# Substitutions in an antibody Fv modelled against CopZ

The starting design is an antibody Fv, a pair of heavy and light variable domains, set against the copper resistance protein CopZ from Gemmatimonadota. Every structure and every change in binding described here comes from computation, and none has been confirmed by measurement.

Target: MERITLKVSGMSCGHCVQAVRKAITAVEGATLEQLAIGSATVAYDPSRTTVGALIEAVGDAGYDAQEVT

Starting design: VH: QVQLVQSGAEVKKPGSSVKVSCKASGGSFDASRVSWVRQAPGQGLEWMGWIVPISGKTNYAQKFQGRVIITADESSNTAYMELNSLKSEDTAVYYCAKRVQHYVYVNGRYVYVSNTIWGQGTMVTVSS VL: DIVLTQTPLSLPVSLGDQASISCRSSQSLLDSNGNTYLHWYLQKPGQSPKLLIYKVSYRLSGVPDRFSGSGSGTDFTLKISRVEAEDLGVYFCSQSFPTRAETFGAGTKLELK

Backbone model:
Amino acid sequence: MERITLKVSGMSCGHCVQAVRKAITAVEGATLEQLAIGSATVAYDPSRTTVGALIEAVGDAGYDAQEVT
Amino acid sequence: QVQLVQSGAEVKKPGSSVKVSCKASGGSFDASRVSWVRQAPGQGLEWMGWIVPISGKTNYAQKFQGRVIITADESSNTAYMELNSLKSEDTAVYYCAKRVQHYVYVNGRYVYVSNTIWGQGTMVTVSS
Amino acid sequence: DIVLTQTPLSLPVSLGDQASISCRSSQSLLDSNGNTYLHWYLQKPGQSPKLLIYKVSYRLSGVPDRFSGSGSGTDFTLKISRVEAEDLGVYFCSQSFPTRAETFGAGTKLELK
């Protein structure tokens, strides 16, 4: 398991947080550990998924994500 | 498998409005945005906007800003596109489209891709 | 904002020919995370568009090996190594940067001579 923090732009309300939560939790091999406005901390199995897949899932939910490490 | 089913064809007069529905069946809307795309007869695809159903967040094409309203009802798995002040050049097939998660096996690794599923299209004819 | 220019707009072929379709973007489609958001669709007469190639080169399940995508930055190509009758129709490139407007190329009609 590896752990990353994503900076998530454009989150301004509780519904935005729900959208990002749902997007990340749908990715196989990833576990959402913390989620706040503008930030998500995700643990993931690098043999099953990637940071790129996490960023894309958040993007598909309408929010820009960038890796912060 | 999730399918997108749209409302039936409509004939409208100039100056009126149309509201097209797009229902997800065989599953629920997830976090992914729902896009609306139209195609005039013999023409290409033109993006109108998208909505993220769970949050209500929208993005509209500049061309349609002020004329298009995209909404969603997450509890009924239905998105709507309303186009106001119709003109004859708005005659087109209107599609909803949605991304779904898809993994492919490439070079010994699973790679995340998206597939896009499309509704069957709704013909809107604007004539006097 | 992002304009996709396809060439040619019409591509007459014989069955068994190799076909090549170009898509040029007005801006780079590569993001800071290494993703390139360029996709290819096929639309057959009377049907909705169908996604063939995702993010430049990834064929979706059920898309034959004769389809390949390539390119980088602003210049992209879809190739069909041996055209079959089921390949006829209109091909669109599209871009879908997260949170942005989506755009489509004007389309390339692949048709018999």

H: and L: mark the binder's heavy and light chains, and residues without a prefix belong to the target. Numbering is sequential along each chain.

The heavy chain lies across two target helices. H:Ala31 rests on Lys22 and Ala23, H:Ile54 on Gln18 and Ala19, and H:Val52 on Ala61. The acidic Asp60 forms a salt bridge with H:Arg99 and a backbone hydrogen bond with H:Arg33. The light chain meets another acid, Glu56, through L:Tyr54 and L:Lys55, while L:Thr99 covers the loop from Gly62 to Asp64.

Each variant is built on the current lead and compared with it, beginning with this design.

## L:Tyr54Arg

The framework substitution L:Tyr54Arg leaves predicted binding about level, and the lead stays. Tyrosine hydrogen-bonds to Glu56 and lies against it, whereas arginine forms a salt bridge. H:Arg99 also reaches Glu56, but H:Tyr112 loses its hydrogen bond to Asp60, so gains and losses may cancel.

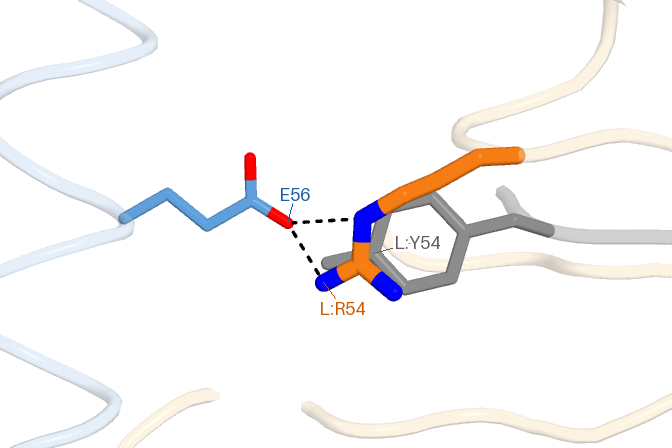
L:Tyr54Arg beside Glu56, with the old side chain gray, the new one orange and the target blue. Dashes in these pictures mark polar contacts in a single prediction; a bond that most other predictions lack is treated as absent in the text.

## H:Ser32Asp and L:Tyr54Phe

Pairing H:Ser32Asp in CDR-H1 with L:Tyr54Phe gives a poorer predicted binder. No reliable pose emerges, so the new contacts are unknown. Aspartate could bring a like charge near Asp60, which the serine only grazes, and phenylalanine lacks a hydroxyl for Glu56. Either might contribute.

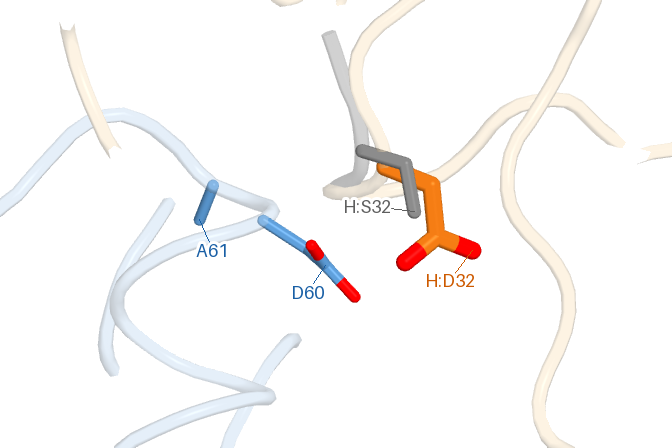
H:Ser32Asp with target Asp60 and Ala61.

## H:Arg33Gln, L:Asn35Asp and L:Tyr54Ser

Together, H:Arg33Gln, L:Asn35Asp and L:Tyr54Ser are computed to be roughly neutral, and they are not kept. In CDR-H1, glutamine preserves the backbone bond to Asp60. The CDR-L1 aspartate puts a negative charge near Glu56, and L:Ser54 loses touch with that residue. New contacts, including a hydrogen bond from H:Ser114 to Glu56, may compensate.

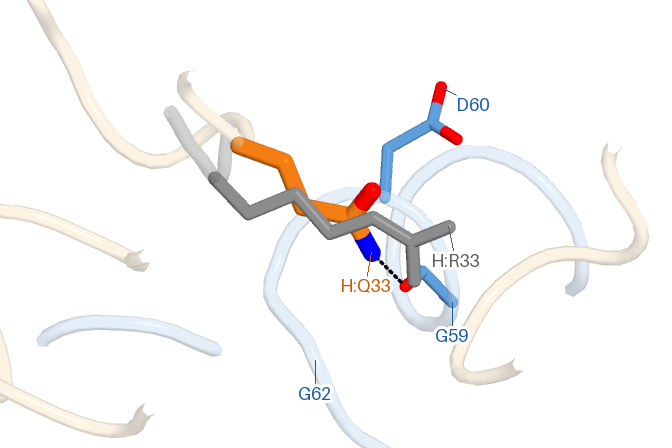
H:Arg33Gln with target Gly59, Asp60 and Gly62.

## H:Ala31Met and H:Tyr103Val

The calculation disfavors H:Ala31Met in CDR-H1 combined with H:Tyr103Val in CDR-H3. The alanine sits against Lys22 and Ala23, while the tyrosine only brushes Val27 and Thr49. Methionine may be too large for its place on the helix, but the variant has no dependable pose to show it.

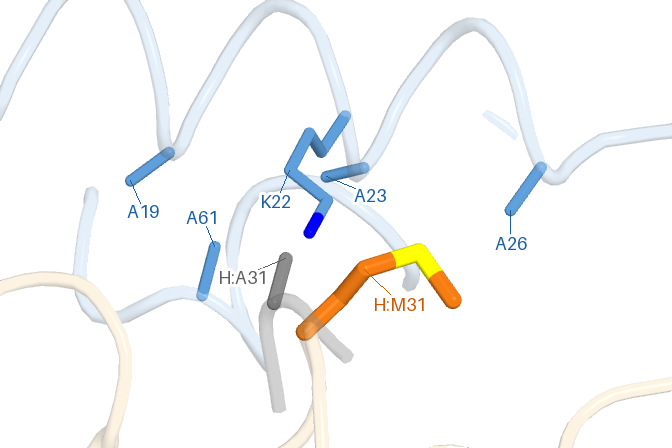
H:Ala31Met with target Ala19, Lys22, Ala23, Ala26 and Ala61.

## H:Ile54Gln and L:Lys55Leu

With H:Ile54Gln in CDR-H2 and L:Lys55Leu in CDR-L2, the design comes out behind in the prediction. A polar side chain replaces the isoleucine on Gln18 and Ala19, and leucine cannot make lysine's salt bridge to Glu56. Both are plausible costs, though the pose is too uncertain to trace either.

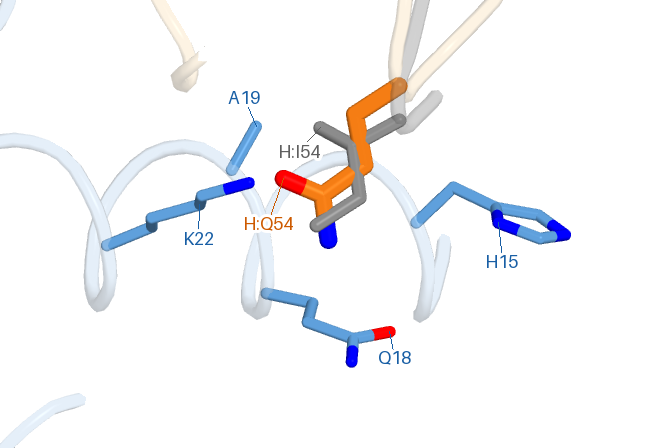
H:Ile54Gln with target His15, Gln18, Ala19 and Lys22.

## H:Asp30Gly and L:Thr99Ala

H:Asp30Gly with L:Thr99Ala makes a better predicted binder, which becomes the current lead. Position H:30, in CDR-H1, only skims Lys22 before and after. In CDR-L3, alanine stays against Gly62 and Tyr63 but gives up threonine's hydrogen bond to Asp64. The contacts do not explain the gain, and neither substitution can be credited alone.

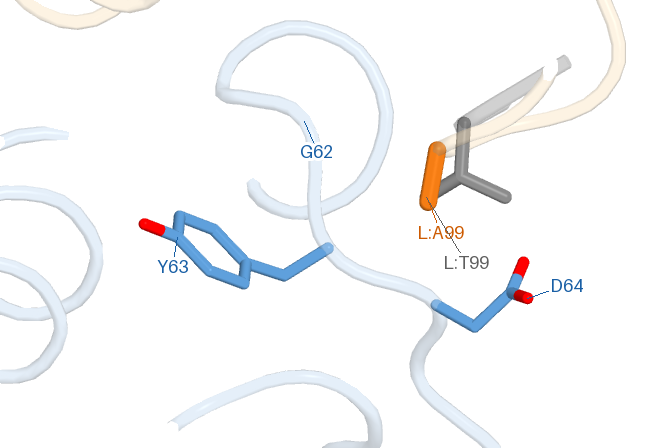
L:Thr99Ala with target Gly62, Tyr63 and Asp64.

## H:Ser32Leu, H:Arg33Asn and H:Tyr103Arg

The combination of H:Ser32Leu, H:Arg33Asn and H:Tyr103Arg is inferior by the score. Leucine rests on Asp60, as serine does in the lead. Asparagine retains the backbone bond to Asp60 but lacks the hydrogen bond that arginine makes to the Gly59 backbone. H:Arg103 gains a salt bridge to Glu28 while approaching the like-charged Arg48. The cost cannot be assigned from this variant.

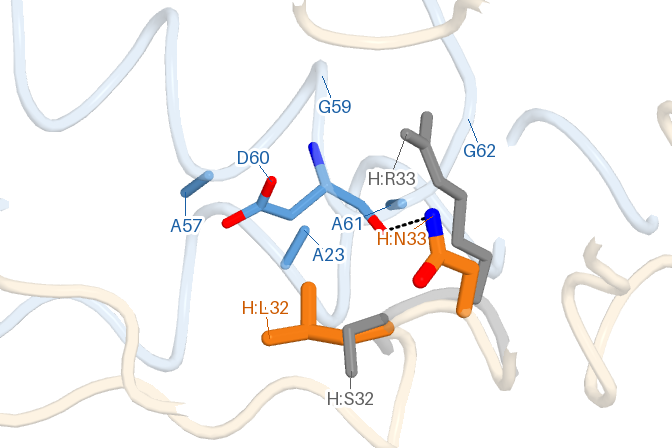
H:Ser32Leu and H:Arg33Asn with target Ala23, Ala57 and Gly59 through Gly62.

## H:Gln101Arg

H:Gln101Arg in CDR-H3 is computed to be favorable and joins the current lead. Glutamine makes only glancing contact with Ala26, Val27 and Ala57. The longer, positively charged arginine lies against Ala57 and forms a salt bridge with Asp60, a likely source of the gain. H:Tyr103 also picks up a hydrogen bond to the Arg48 backbone.

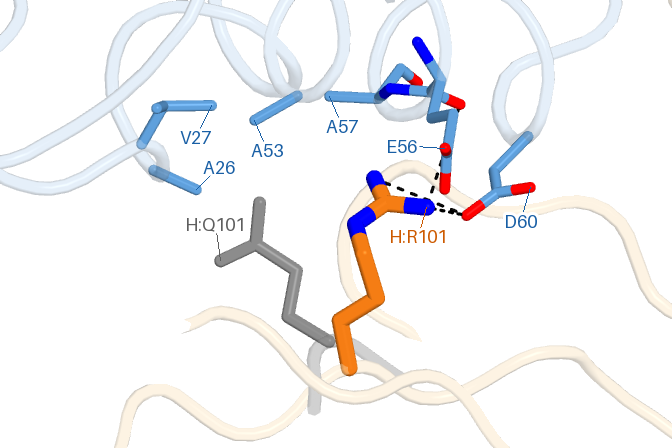
H:Gln101Arg with target residues including Glu56, Ala57 and Asp60.

## L:Tyr54Trp

L:Tyr54Trp is disfavored by the calculation. Tryptophan scarcely reaches Glu56, losing tyrosine's hydrogen bond, and H:Arg101 comes away from Ala57. Since an earlier variant tolerates serine here, the lost bond may not be the whole cause. The larger ring may also fit poorly.

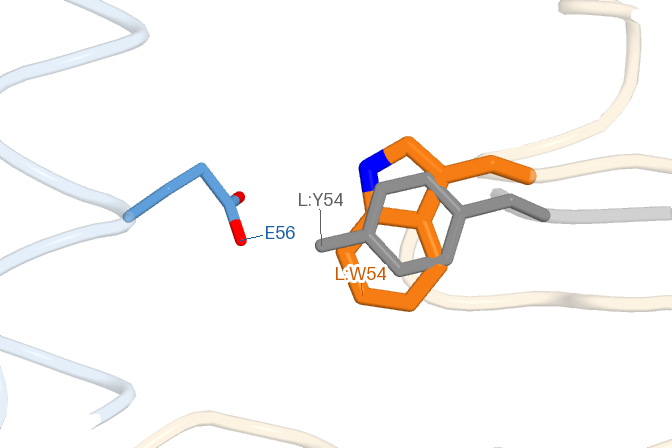
L:Tyr54Trp with target Glu56.

## H:Arg33Asn and H:Val52Ser

Combining H:Arg33Asn with H:Val52Ser in CDR-H2 yields a poorer predicted binder. Asparagine still bonds to Asp60, and serine adds a hydrogen bond to that residue's backbone while staying on Ala61. However, H:Ala31 leaves Lys22 and Ala23, and H:Ile54 moves from Ala19 to Ala23 and Ala61. This shift along the helix may cost more than the new polar contacts return.

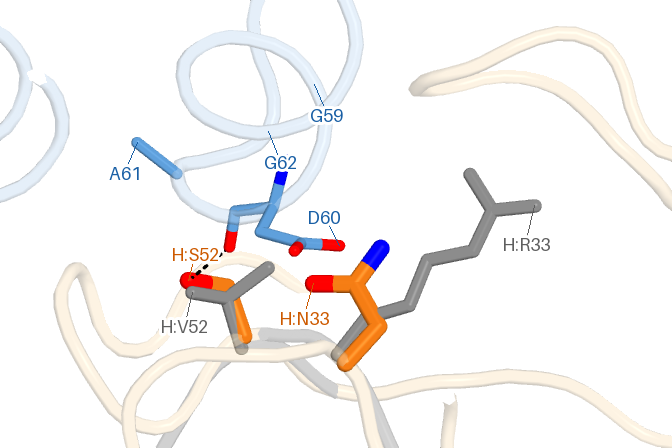
H:Arg33Asn and H:Val52Ser with target Gly59 through Gly62, the old binder laid onto the new pose.

## H:Tyr112Arg, L:Asp31Trp and L:Ala99Asn

The variant carrying H:Tyr112Arg, L:Asp31Trp and L:Ala99Asn comes out ahead in the prediction, and all three pass into the current lead.

Alanine at L:99 touches only Tyr63. Asparagine lies along Gly59, Gly62 and Tyr63, hydrogen-bonding to both glycine backbones and to Asp64. In CDR-L1, tryptophan just grazes Ile55, but it removes a negative charge from beside Asp64. In CDR-H3, arginine gives up tyrosine's contacts with Val27 and Glu28 and only brushes Ala53. Better polar pairing around Asp64 plausibly explains the gain, although no substitution is isolated.

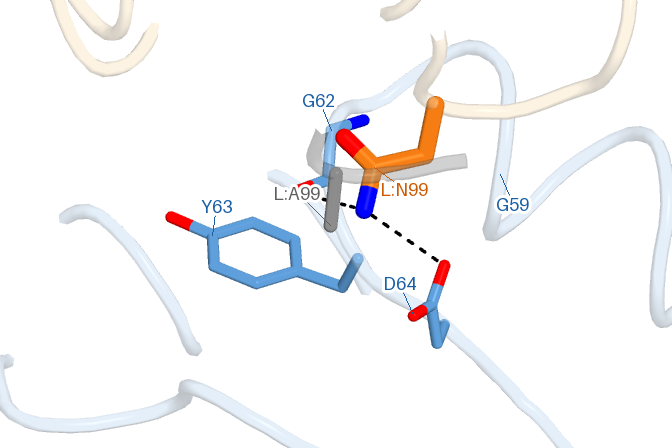
L:Ala99Asn with target Gly59, Gly62, Tyr63 and Asp64.

## H:Ser55Asp and L:Phe97Leu

H:Ser55Asp in CDR-H2 with L:Phe97Leu in CDR-L3 is computed to be strongly unfavorable. Serine rests on His15, whereas aspartate hydrogen-bonds to Tyr63 instead. H:Lys57 loses its packing on Tyr63, and H:Ser32 comes off Asp60. Position L:97 has no lasting target contact in either form, so suspicion falls on the aspartate.

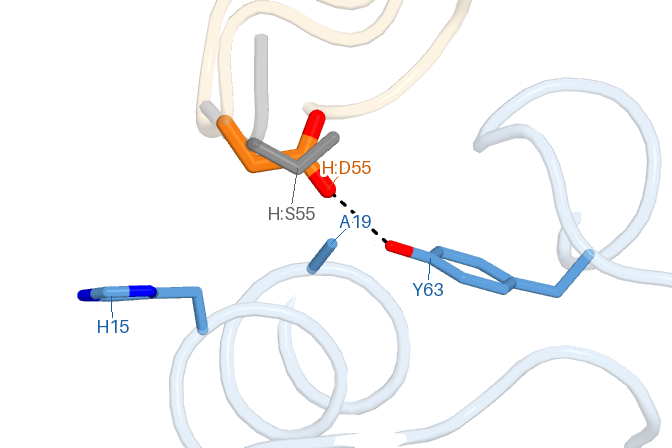
H:Ser55Asp with target His15, Ala19 and Tyr63.

## L:Asn33Ser and L:Tyr37Arg

Two CDR-L1 substitutions, L:Asn33Ser and L:Tyr37Arg, produce a far poorer predicted binder. Serine stays against Gly52 and Ile55 but lacks asparagine's hydrogen bond to the Gly52 backbone. Arginine replaces tyrosine's hydrogen bond and packing on Glu56 with a salt bridge, while L:Lys55 loses its own. The new charge may simply displace an existing partner.

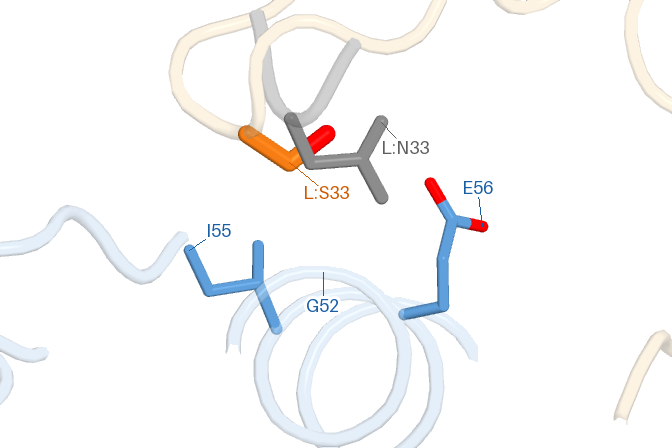
L:Asn33Ser with target Gly52, Ile55 and Glu56.

## L:Phe97Leu

On its own, L:Phe97Leu makes no appreciable difference to the prediction and is not adopted. Neither side chain holds a contact with the target. This points to H:Ser55Asp as the main cause of the large drop when the two are paired.

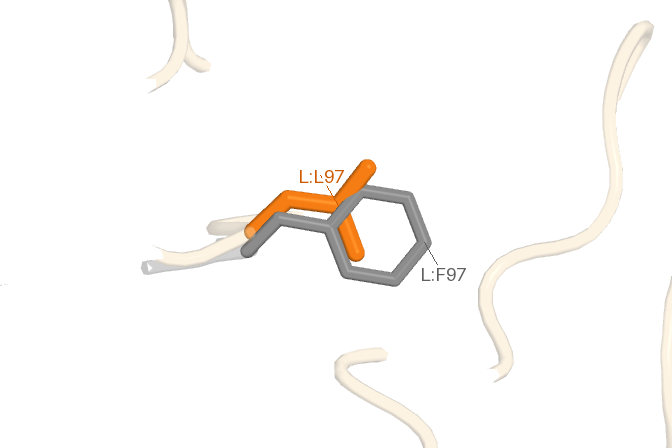
L:Phe97Leu, with no target residue near enough to draw.

## H:Ser32Leu

Alone, H:Ser32Leu is inferior by the score. Both side chains lie against Asp60, so the contacts offer no explanation. Variants with aspartate or leucine here all fall behind, which suggests that the position suits a small, neutral residue.

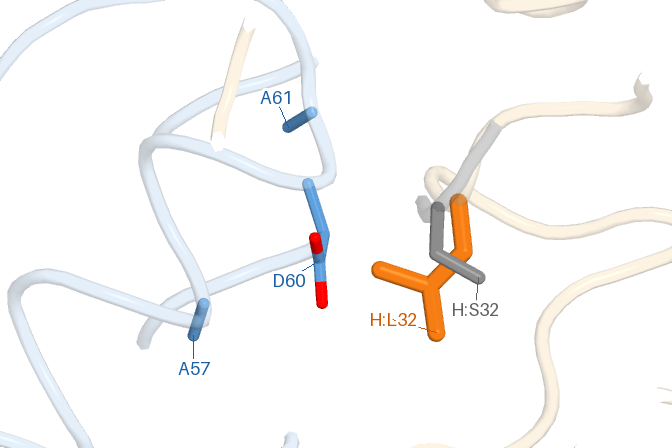
H:Ser32Leu with target Ala57, Asp60 and Ala61.

## H:Arg33Ala and L:Trp31Ser

H:Arg33Ala with L:Trp31Ser falls far behind in the prediction. Alanine keeps the backbone bond to Asp60, and serine loses tryptophan's faint touch on Ile55. Although H:Arg112 gains a salt bridge to Asp60, L:Asn33 loses its bond to Gly52, and L:Pro98 and L:Asn99 each lose a contact with Gly59. One or both large side chains may help position the light-chain loops.

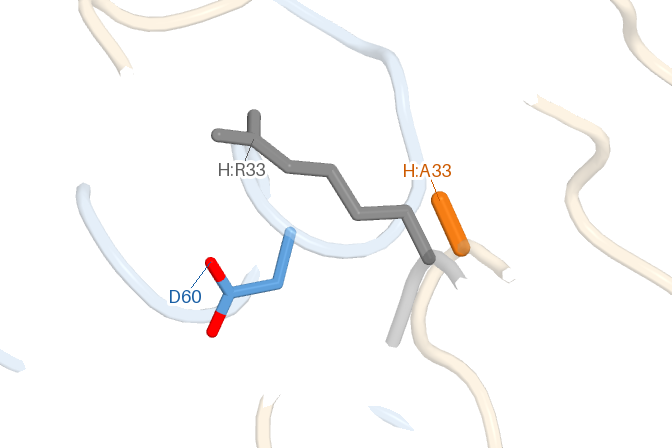
H:Arg33Ala with target Asp60.

## H:Ser55Gln and L:Tyr37Phe

The calculation strongly disfavors H:Ser55Gln with L:Tyr37Phe. Like aspartate, glutamine trades His15 for Tyr63, and again H:Lys57 comes off Tyr63 and H:Ser32 off Asp60. Phenylalanine still lies on Glu56 but cannot hydrogen-bond to it, and L:Asn33 and L:Asn35 do so instead. The repeated heavy-chain losses suggest that a larger residue at H:55 disturbs the fit, though the missing hydroxyl may also matter.

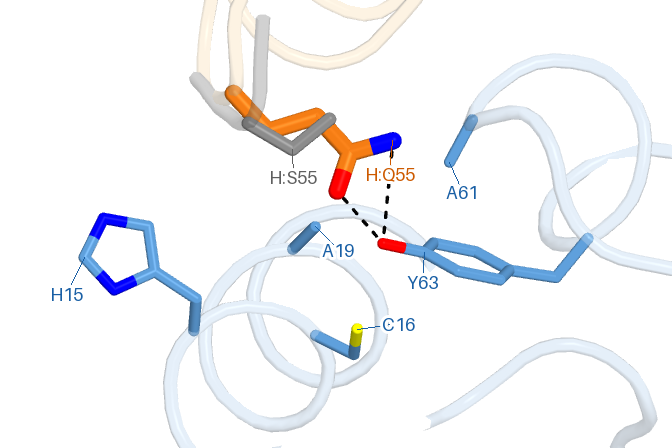
H:Ser55Gln with target His15, Cys16, Ala19, Ala61 and Tyr63.

## H:Ser55Asp, H:His102Glu and H:Val106Ser

Together, H:Ser55Asp, H:His102Glu and H:Val106Ser are far inferior by the score. No trustworthy pose is obtained. The two CDR-H3 positions have no persistent target contact in the lead, so replacing the serine on His15 is again the likeliest cause, although effects on the loop's shape cannot be excluded.

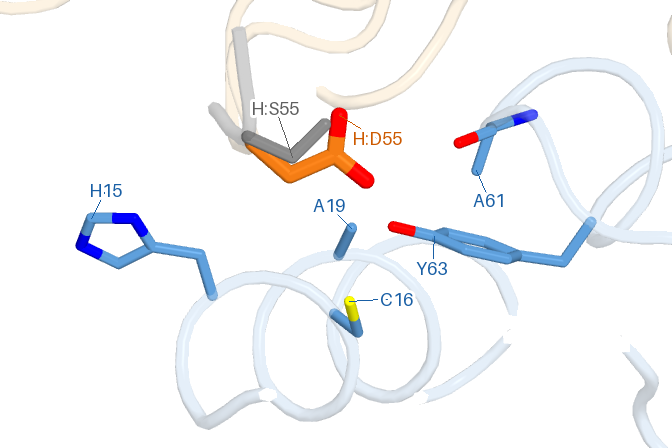
H:Ser55Asp with target His15, Cys16, Ala19, Ala61 and Tyr63, the variant laid onto the earlier design's pose.

## The resulting design

The best design overall carries H:Asp30Gly, H:Gln101Arg, H:Tyr112Arg, L:Asp31Trp and L:Thr99Asn, the last reached by way of alanine. It is a far better predicted binder than the start, and its interface is modelled with confidence.

Final design: VH: QVQLVQSGAEVKKPGSSVKVSCKASGGSFGASRVSWVRQAPGQGLEWMGWIVPISGKTNYAQKFQGRVIITADESSNTAYMELNSLKSEDTAVYYCAKRVRHYVYVNGRYVRVSNTIWGQGTMVTVSS VL: DIVLTQTPLSLPVSLGDQASISCRSSQSLLWSNGNTYLHWYLQKPGQSPKLLIYKVSYRLSGVPDRFSGSGSGTDFTLKISRVEAEDLGVYFCSQSFPNRAETFGAGTKLELK

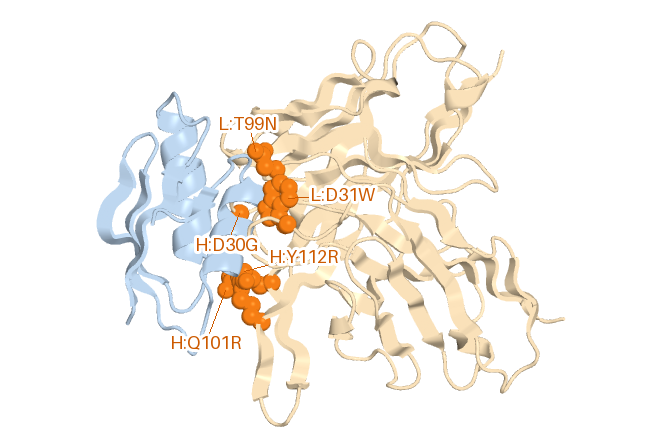
The whole final complex, with the target pale blue, the binder pale orange and the side chains that differ from the start as orange spheres.

## What the predictions favor against CopZ

The predictions favor positive and hydrogen-bonding partners for three target acids. Glu56 takes a salt bridge from L:Lys55 and a hydrogen bond from L:Tyr37. Asp60 pairs with H:Arg99 and the backbone of H:Arg33. Asp64 meets L:Arg100 and L:Asn99. Arginine is also favored at H:101, although its salt bridge to Asp60 is not among the final model's main contacts.

Exposed target backbone appears to suit polar side chains, with L:Asn33 at Gly52 and both L:Asn99 and H:Lys57 at Gly62. The helical surface around Ala19, Ala23 and Ala61 is covered by the compact nonpolar residues H:Ala31, H:Ile54 and H:Val52. These look worth keeping, though each is only ever replaced alongside another substitution.

The clearest things to avoid are enlarging H:Ser55 beside His15, enlarging H:Ser32 beside Asp60, and placing tryptophan at L:54. Extra positive charge is no general remedy, since variants with a new arginine at Glu56 are level at best. The predictions favor a new contact when the surrounding interface stays largely in place.